# Designing a minibinder for chemotaxis protein CheW

The target is chemotaxis protein CheW from Pseudomonadota, or possibly one domain of it. The binding site lies across several of its helices.

Target sequence: MSKGHDMTIDLGRYLQLYFEENEAYLRILDQQLDAQTNLQPANEGMRVAIRAAHSIKGSSGAFGFDEVVKLAQMLELVLRQVERQGTWMGADQLALCREAVVVLRQLLVLRRQGGTADTAEVEILSGHLAECLAEAPVTGV

Starting binder, 65 residues in two helices: SEREAAIRGFERTLEQIRDLQDVLFDAADFFRDRGEPEEAEAVEALIEAMSELYKRVFDLLVRVA

Folding the sequences together gives this model.
Amino acid sequence: MSKGHDMTIDLGRYLQLYFEENEAYLRILDQQLDAQTNLQPANEGMRVAIRAAHSIKGSSGAFGFDEVVKLAQMLELVLRQVERQGTWMGADQLALCREAVVVLRQLLVLRRQGGTADTAEVEILSGHLAECLAEAPVTGV
Amino acid sequence: SEREAAIRGFERTLEQIRDLQDVLFDAADFFRDRGEPEEAEAVEALIEAMSELYKRVFDLLVRVA
């Protein structure tokens, strides 16, 4: 049991901090996405959401949770696209971003329990988010 | 001990990286509010570089164990 003894480093402590922080970021994402439905372009709210998604991506990379990194990155890219355009989120974009938050929460629960992530839903959702990025409003002139 | 001091130093470094990212996010917002997107993008690239630094510092912290 010498490896489980935490005289030198307690990875469990860092994992607990990771889960607590990222659950808080997911709550922030929920709050900001709920606020995006019908108000003036809320750059501050979008910026808060972008920071939350980025933070999930960054910390998850440190633990090698690749499925979380991938989905958080796709979410961040879509949020940044919306913020750069200065427009309201389309209904489809908003629904996909909300679904990404739901799936991210599910992935964190699995990782917290020591489970292996099922990446099929991540691949499908990432593909849909990528379609949002390809739909950029460059043609509005 | 020397090991414990190194661990605390790496932990402090991780916290400082996150604090700097928060400041850099504010700087990016400042440039976007001024209509200076190229400068904002440069700051965002620094934020991404800080995320890579965080990962590398965390890897070192794990290796001290």

One end of the site offers the target's Tyr14, Ala62 and Phe63. His54 lies toward the middle, and Arg47, Arg51, Arg80 and Arg84 make the other end positively charged.

All structures and binding changes here are computed, not measured. Each candidate makes one substitution in the current lead, the best design so far, and is compared with it.

## Candidate 1: Gln21Ile

Verdict on Gln21Ile?

Prediction: Beneficial. This position in the binder's first helix only grazes the target's His54, before and after. Isoleucine is less polar and may suit a partly covered spot, but the contacts do not explain the gain. Ile21 is carried forward.

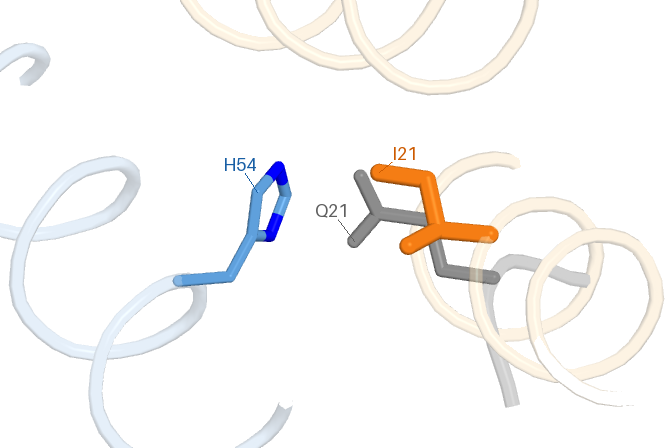
Gln21Ile beside the target's His54, with the old side chain gray, the new one orange and target residues blue. Each close-up shows one of several predicted models, with close polar atoms joined by dashes; the text follows the consensus of the predictions, so the two can differ.

## Candidate 2: Asp29Leu

Might the Asp29Leu variant be expected to bind the target more poorly?

Prediction: Yes, far more poorly. Asp29, in the first helix, rests against the target's Arg47 and forms salt bridges with Arg47 and Arg51. With leucine, no reliable binding arrangement emerges. Pairing with these arginines probably outweighs any repulsion from the target's nearby Glu83. Asp29 stays.

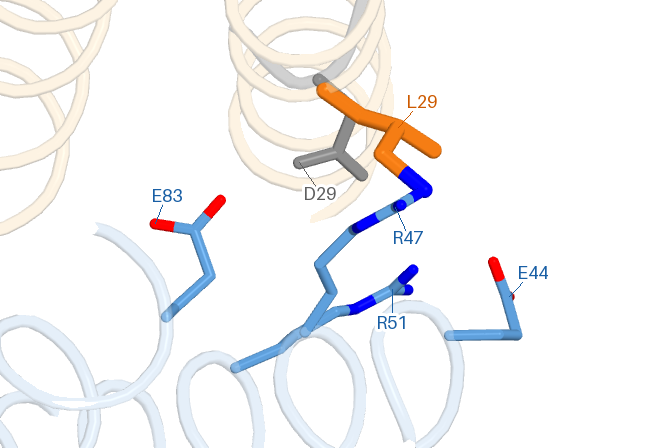
Asp29Leu with the target's Glu44, Arg47, Arg51 and Glu83.

## Candidate 3: Phe25Ala

Does Phe25Ala make this a better binder?

Prediction: No, a much worse one. The ring of Phe25, in the first helix, lies against the target's Arg51 and His54. The alanine variant cannot be placed on the target with confidence, plausibly because a methyl group leaves that surface uncovered. Phe25 stays.

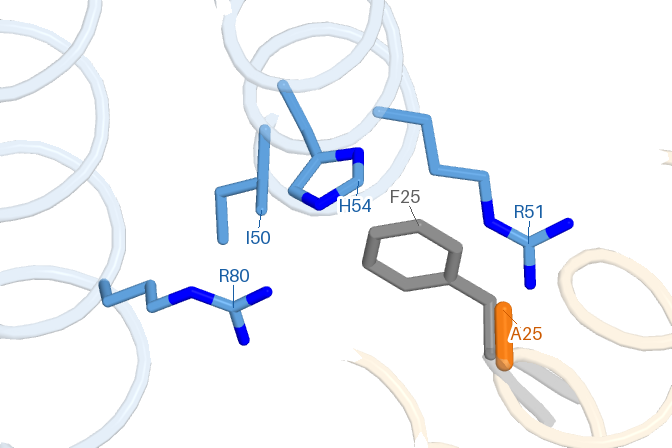
Phe25Ala laid onto the earlier design's pose, with the target's Ile50, Arg51, His54 and Arg80.

## Candidate 4: Ser51Asp

Verdict on Ser51Asp?

Prediction: Beneficial. In the binder's second helix, serine and aspartate both hydrogen-bond to the target's His54. A charged carboxylate may be a stronger partner for histidine than a hydroxyl, and may suit the positive surroundings. Asp51 joins Ile21 in the current lead.

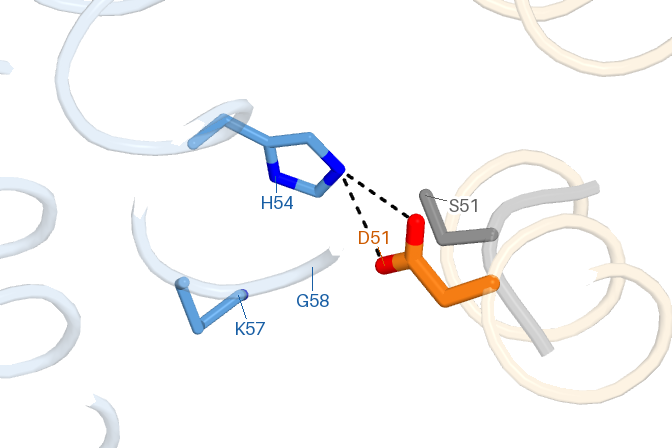
Ser51Asp with the target's His54, Lys57 and Gly58.

## Candidate 5: Phe58Asp

Might the Phe58Asp variant be expected to bind more poorly?

Prediction: Yes, much poorer binding is expected. Phe58, in the second helix, nestles against the target's Tyr14, Ala62 and Phe63. Aspartate leaves the binding arrangement uncertain. A short, charged side chain would fill this nonpolar patch badly and be costly to remove from water. Phe58 stays.

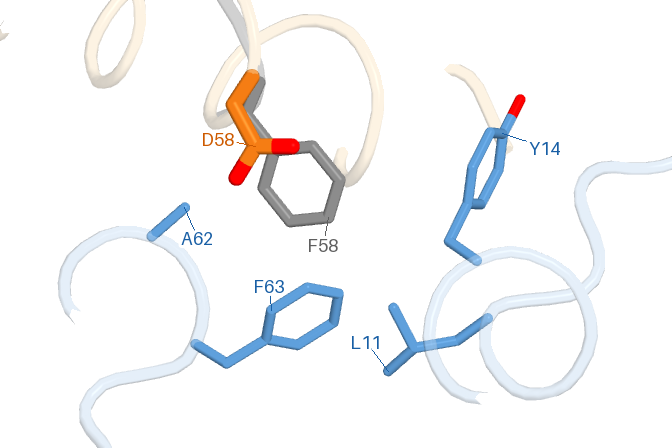
Phe58Asp laid onto the earlier design's pose, with the target's Leu11, Tyr14, Ala62 and Phe63.

## Candidate 6: Phe58Met

Does Phe58Met improve this binder?

Prediction: No, it makes it worse. Methionine keeps the packing against the target's Ala62 and Phe63 but loses Tyr14. The setback is smaller than with aspartate, suggesting that nonpolar character does part of the job and the broad ring does the rest. The current lead is unchanged.

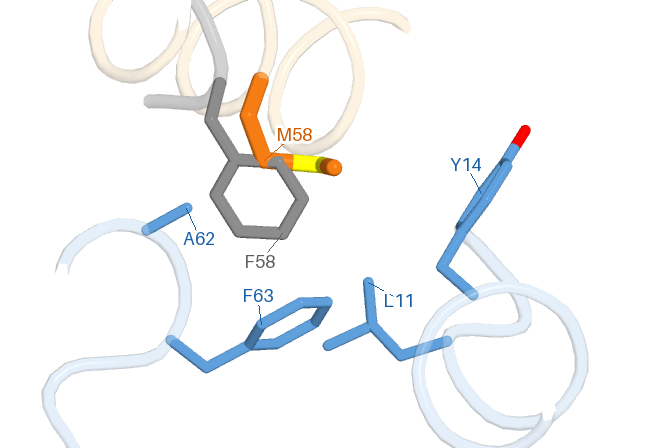
Phe58Met with the target's Leu11, Tyr14, Ala62 and Phe63.

## Candidate 7: Glu41Asp

Verdict on Glu41Asp?

Prediction: Neutral. Glu41, in the second helix, has no lasting contact with the target. Aspartate gains a salt bridge to the target's Arg84, and the binder's Ala65 comes to rest against the target's Asp10. Neither brings a clear benefit, perhaps because contacts at the edges compete with water. Glu41 stays.

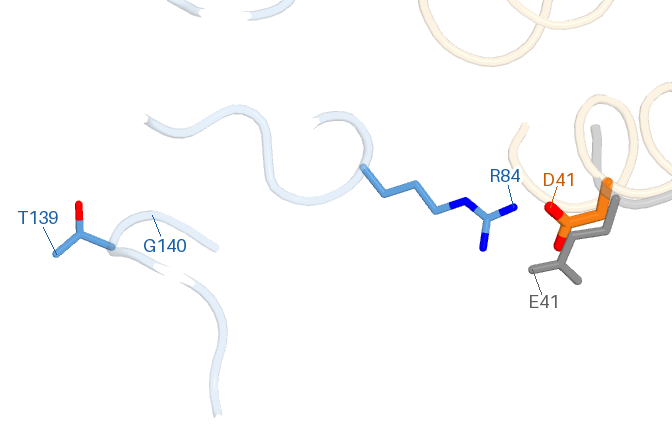
Glu41Asp with the target's Arg84, Thr139 and Gly140.

## Candidate 8: Glu41Thr

Might Glu41Thr be expected to weaken binding?

Prediction: No; binding should be similar. Like glutamate, threonine makes no consistent contact, and the binder's Lys55 loses its packing on the target's Gly61 at no evident cost. Position 41 seems to contribute little, charged or not. The substitution is not kept.

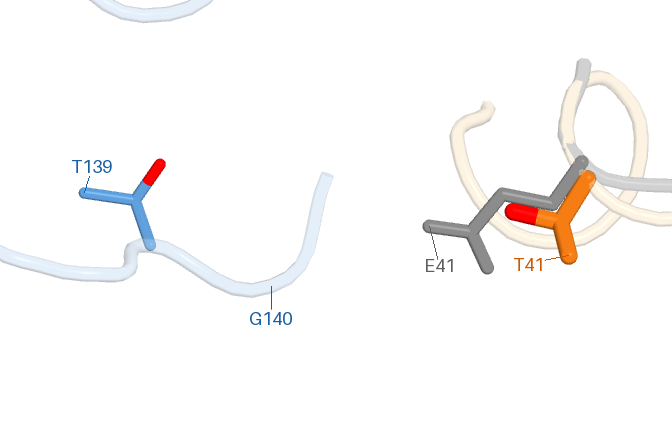
Glu41Thr with the target's Thr139 and Gly140.

## Candidate 9: Val62Gln

Does Val62Gln make this a better binder?

Prediction: No, a worse one. Val62, near the end of the second helix, brushes the target's Ile9 and Leu11, while glutamine brushes only Leu11. A polar amide may suit these greasy neighbours less well, although such light contacts are a thin explanation. Val62 stays.

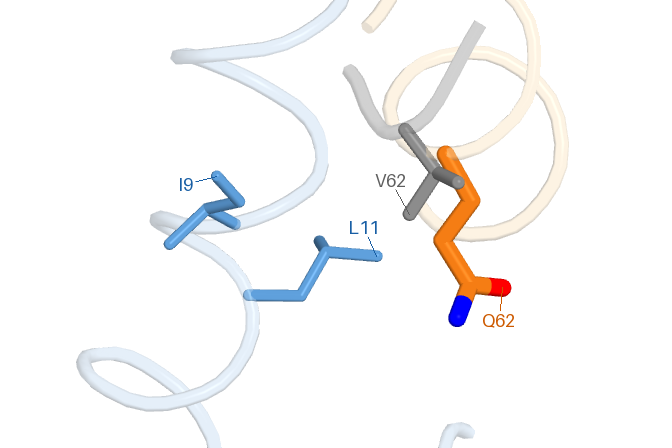
Val62Gln with the target's Ile9 and Leu11.

## Candidate 10: Ala65Leu

Verdict on Ala65Leu?

Prediction: Beneficial. Ala65, the binder's last residue, sits just beyond the second helix against the target's Ile9. Leucine packs instead on the target's Met7, Asp10, Leu11 and Tyr14, probably extending the nonpolar interface. Elsewhere, the binder's Arg3 gains a salt bridge to Asp10, and its Glu44 settles against the target's Arg80, which may also help. Leu65 joins Ile21 and Asp51 in the current lead.

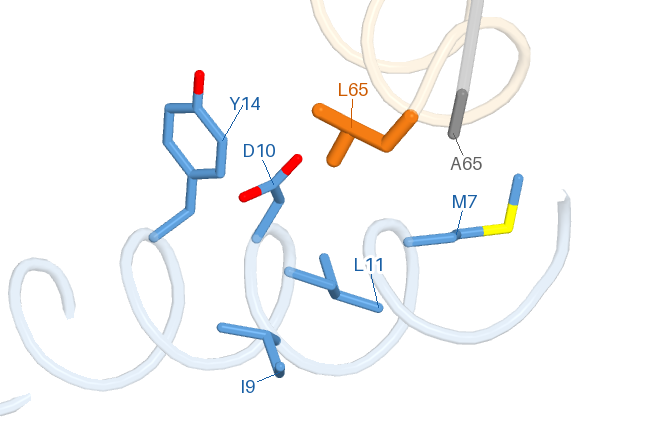
Ala65Leu with the target's Met7, Ile9, Asp10, Leu11 and Tyr14.

## Candidate 11: Ile7Val

Might the Ile7Val variant be expected to bind more poorly?

Prediction: No; binding should be about the same. Either side chain, early in the first helix, only skims the target's Tyr14, so one methyl group probably matters little. The binder's Glu11 loses its salt bridge to the target's Arg13, and its Arg32 stops packing on the target's Arg84, without apparent penalty. Ile7 stays.

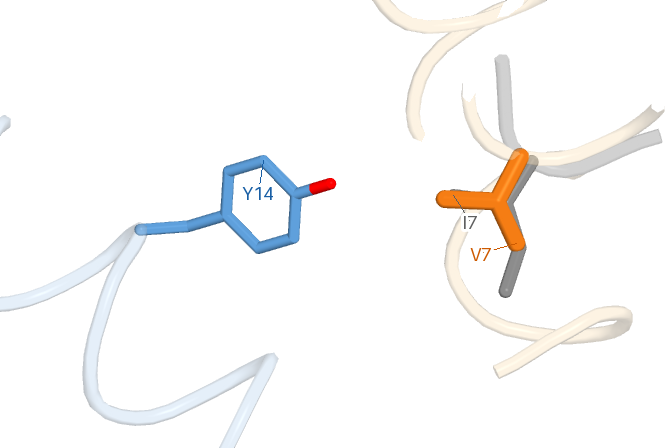
Ile7Val beside the target's Tyr14.

## Candidate 12: Phe25His

Does Phe25His make for a better binder?

Prediction: No, a worse one. Histidine still lies against the target's Arg51 and His54, and fares better than alanine did. A flat ring seems to preserve the fit, but this smaller, more polar one probably packs less favorably. Phe25 stays.

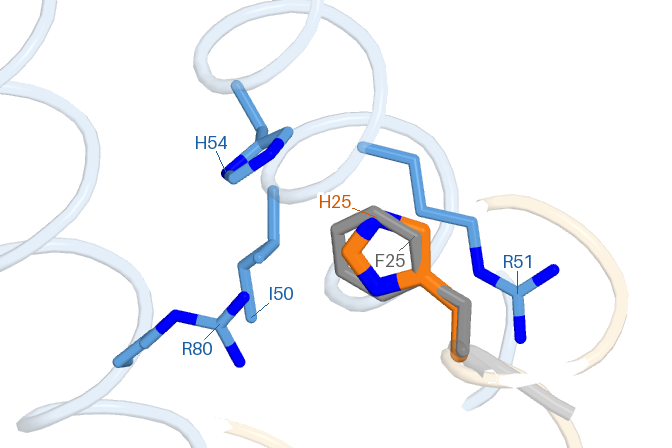
Phe25His with the target's Ile50, Arg51, His54 and Arg80.

## Candidate 13: Phe25Arg

Verdict on Phe25Arg?

Prediction: Strongly detrimental. Where phenylalanine packs on the target's Arg51 and His54, arginine yields no dependable model of the complex. It would bring positive charge into an already positive region. Together with alanine and histidine, this suggests a need for a large, nonpolar ring rather than bulk alone. The current lead stands.

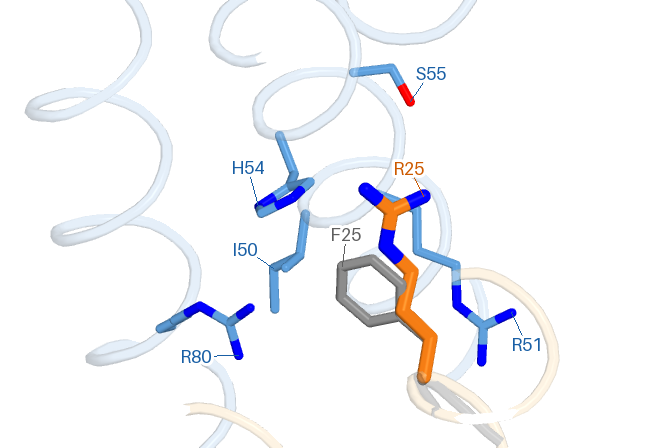
Phe25Arg laid onto the earlier design's pose, with the target's Ile50, Arg51, His54, Ser55 and Arg80.

## Candidate 14: Asp33Gln

Might Asp33Gln be expected to weaken binding?

Prediction: Yes, greatly. Asp33, late in the first helix, forms a salt bridge with the target's Arg47. Glutamine still rests against that arginine but has no charge to pair with it, so contact alone appears insufficient. Asp33 stays.

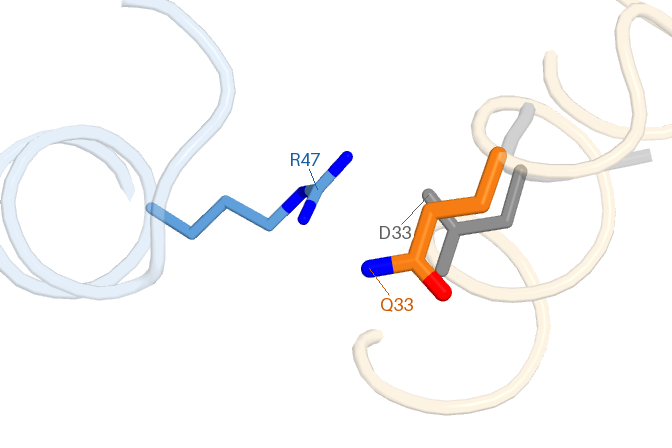
Asp33Gln beside the target's Arg47.

## Candidate 15: Asp33Ala

Does Asp33Ala improve this binder?

Prediction: No, it makes it far worse. Alanine gives up the salt bridge to the target's Arg47 and holds no other contact. Glutamine and alanine differ in size and polarity, so their shared lack of negative charge is the likely cause. The substitution is dropped.

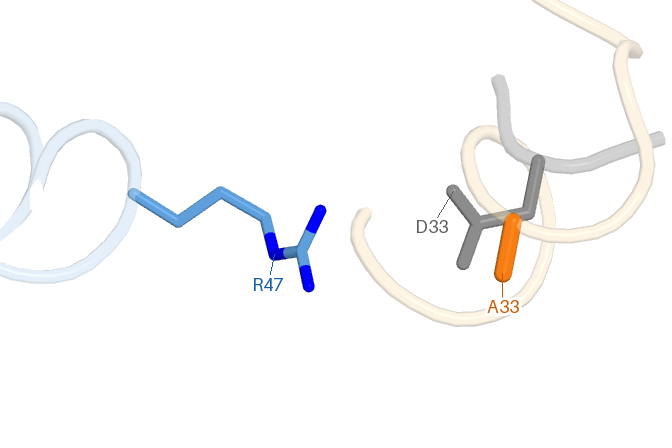
Asp33Ala beside the target's Arg47.

## Candidate 16: Asp26Asn

Verdict on Asp26Asn?

Prediction: Neutral. At this first-helix position, a salt bridge to the target's Arg51 becomes a hydrogen bond. The binder's Arg32 also stops packing on the target's Arg84. The charge may be dispensable here because asparagine keeps a polar link and the binder's Asp29 also pairs with Arg51. Asp26 stays.

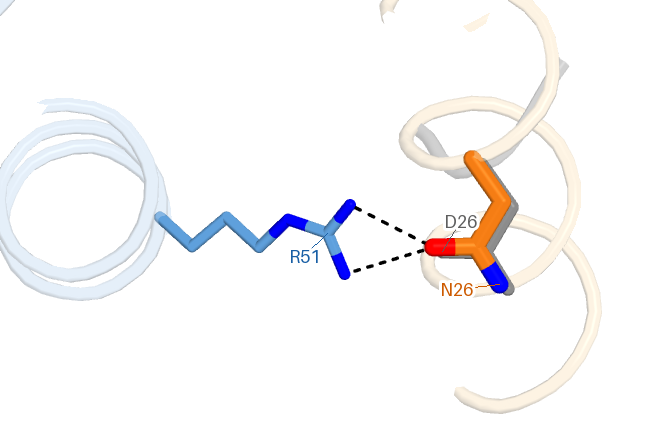
Asp26Asn beside the target's Arg51.

## Candidate 17: Phe58Met

Might Phe58Met be expected to bind more poorly now that the current lead carries Leu65?

Prediction: Yes, poorer binding is expected again. Methionine keeps the target's Ala62 and Phe63 but loses Tyr14, and the binder's Arg3 loses its salt bridge to the target's Asp10. The packing added by Leu65 does not appear to make the ring expendable. Phe58 stays.

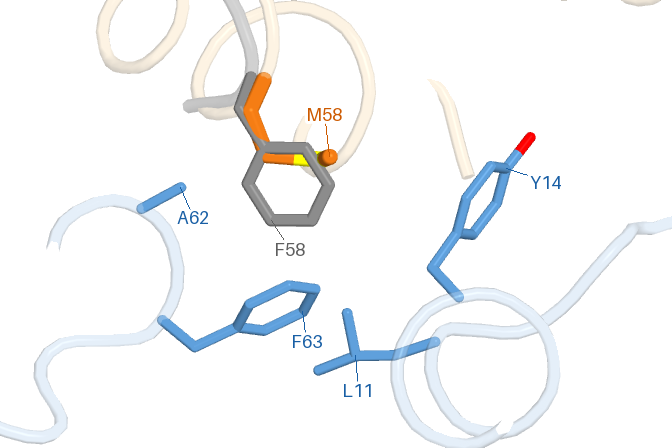
Phe58Met with the target's Leu11, Tyr14, Ala62 and Phe63.

## What this target wants from a binder

The best design is candidate 10, which carries Gln21Ile + Ser51Asp + Ala65Leu. It is predicted to bind far better than the starting binder, with a confidently modelled interface.

Final sequence: SEREAAIRGFERTLEQIRDLIDVLFDAADFFRDRGEPEEAEAVEALIEAMDELYKRVFDLLVRVL

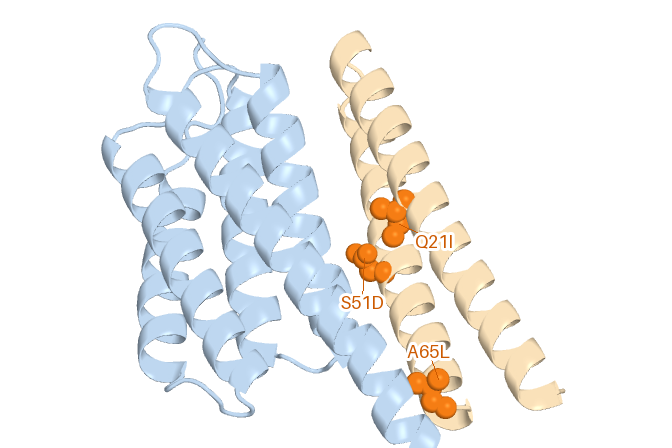
The whole final complex, with the target pale blue, the binder pale orange and the side chains that differ from the start as orange spheres.

The predictions favor two phenylalanine anchors on the binder: Phe25 against the target's Arg51 and His54, and Phe58 against its Tyr14, Ala62 and Phe63. They also favor nonpolar side chains at the binder's tail, with Val62 near the target's Leu11 and Leu65 reaching its Met7, Leu11 and Tyr14. Isoleucine is preferred to glutamine at binder position 21, for reasons that remain unclear.

At the positive end of the site, they favor negative charge, with the binder's Asp29 paired to the target's Arg47 and Arg51, and its Asp33 to Arg47. The binder's Asp51 is the preferred hydrogen-bond partner for the target's His54. Salt bridges are not equally valuable, however: binder position 26 tolerates asparagine, and a new bridge from position 41 adds little. Position 7 also tolerates a small trim.

The changes to avoid, on these predictions, are removing the charge at binder positions 29 or 33, making position 62 polar, and replacing either phenylalanine with something smaller, more flexible or, above all, charged.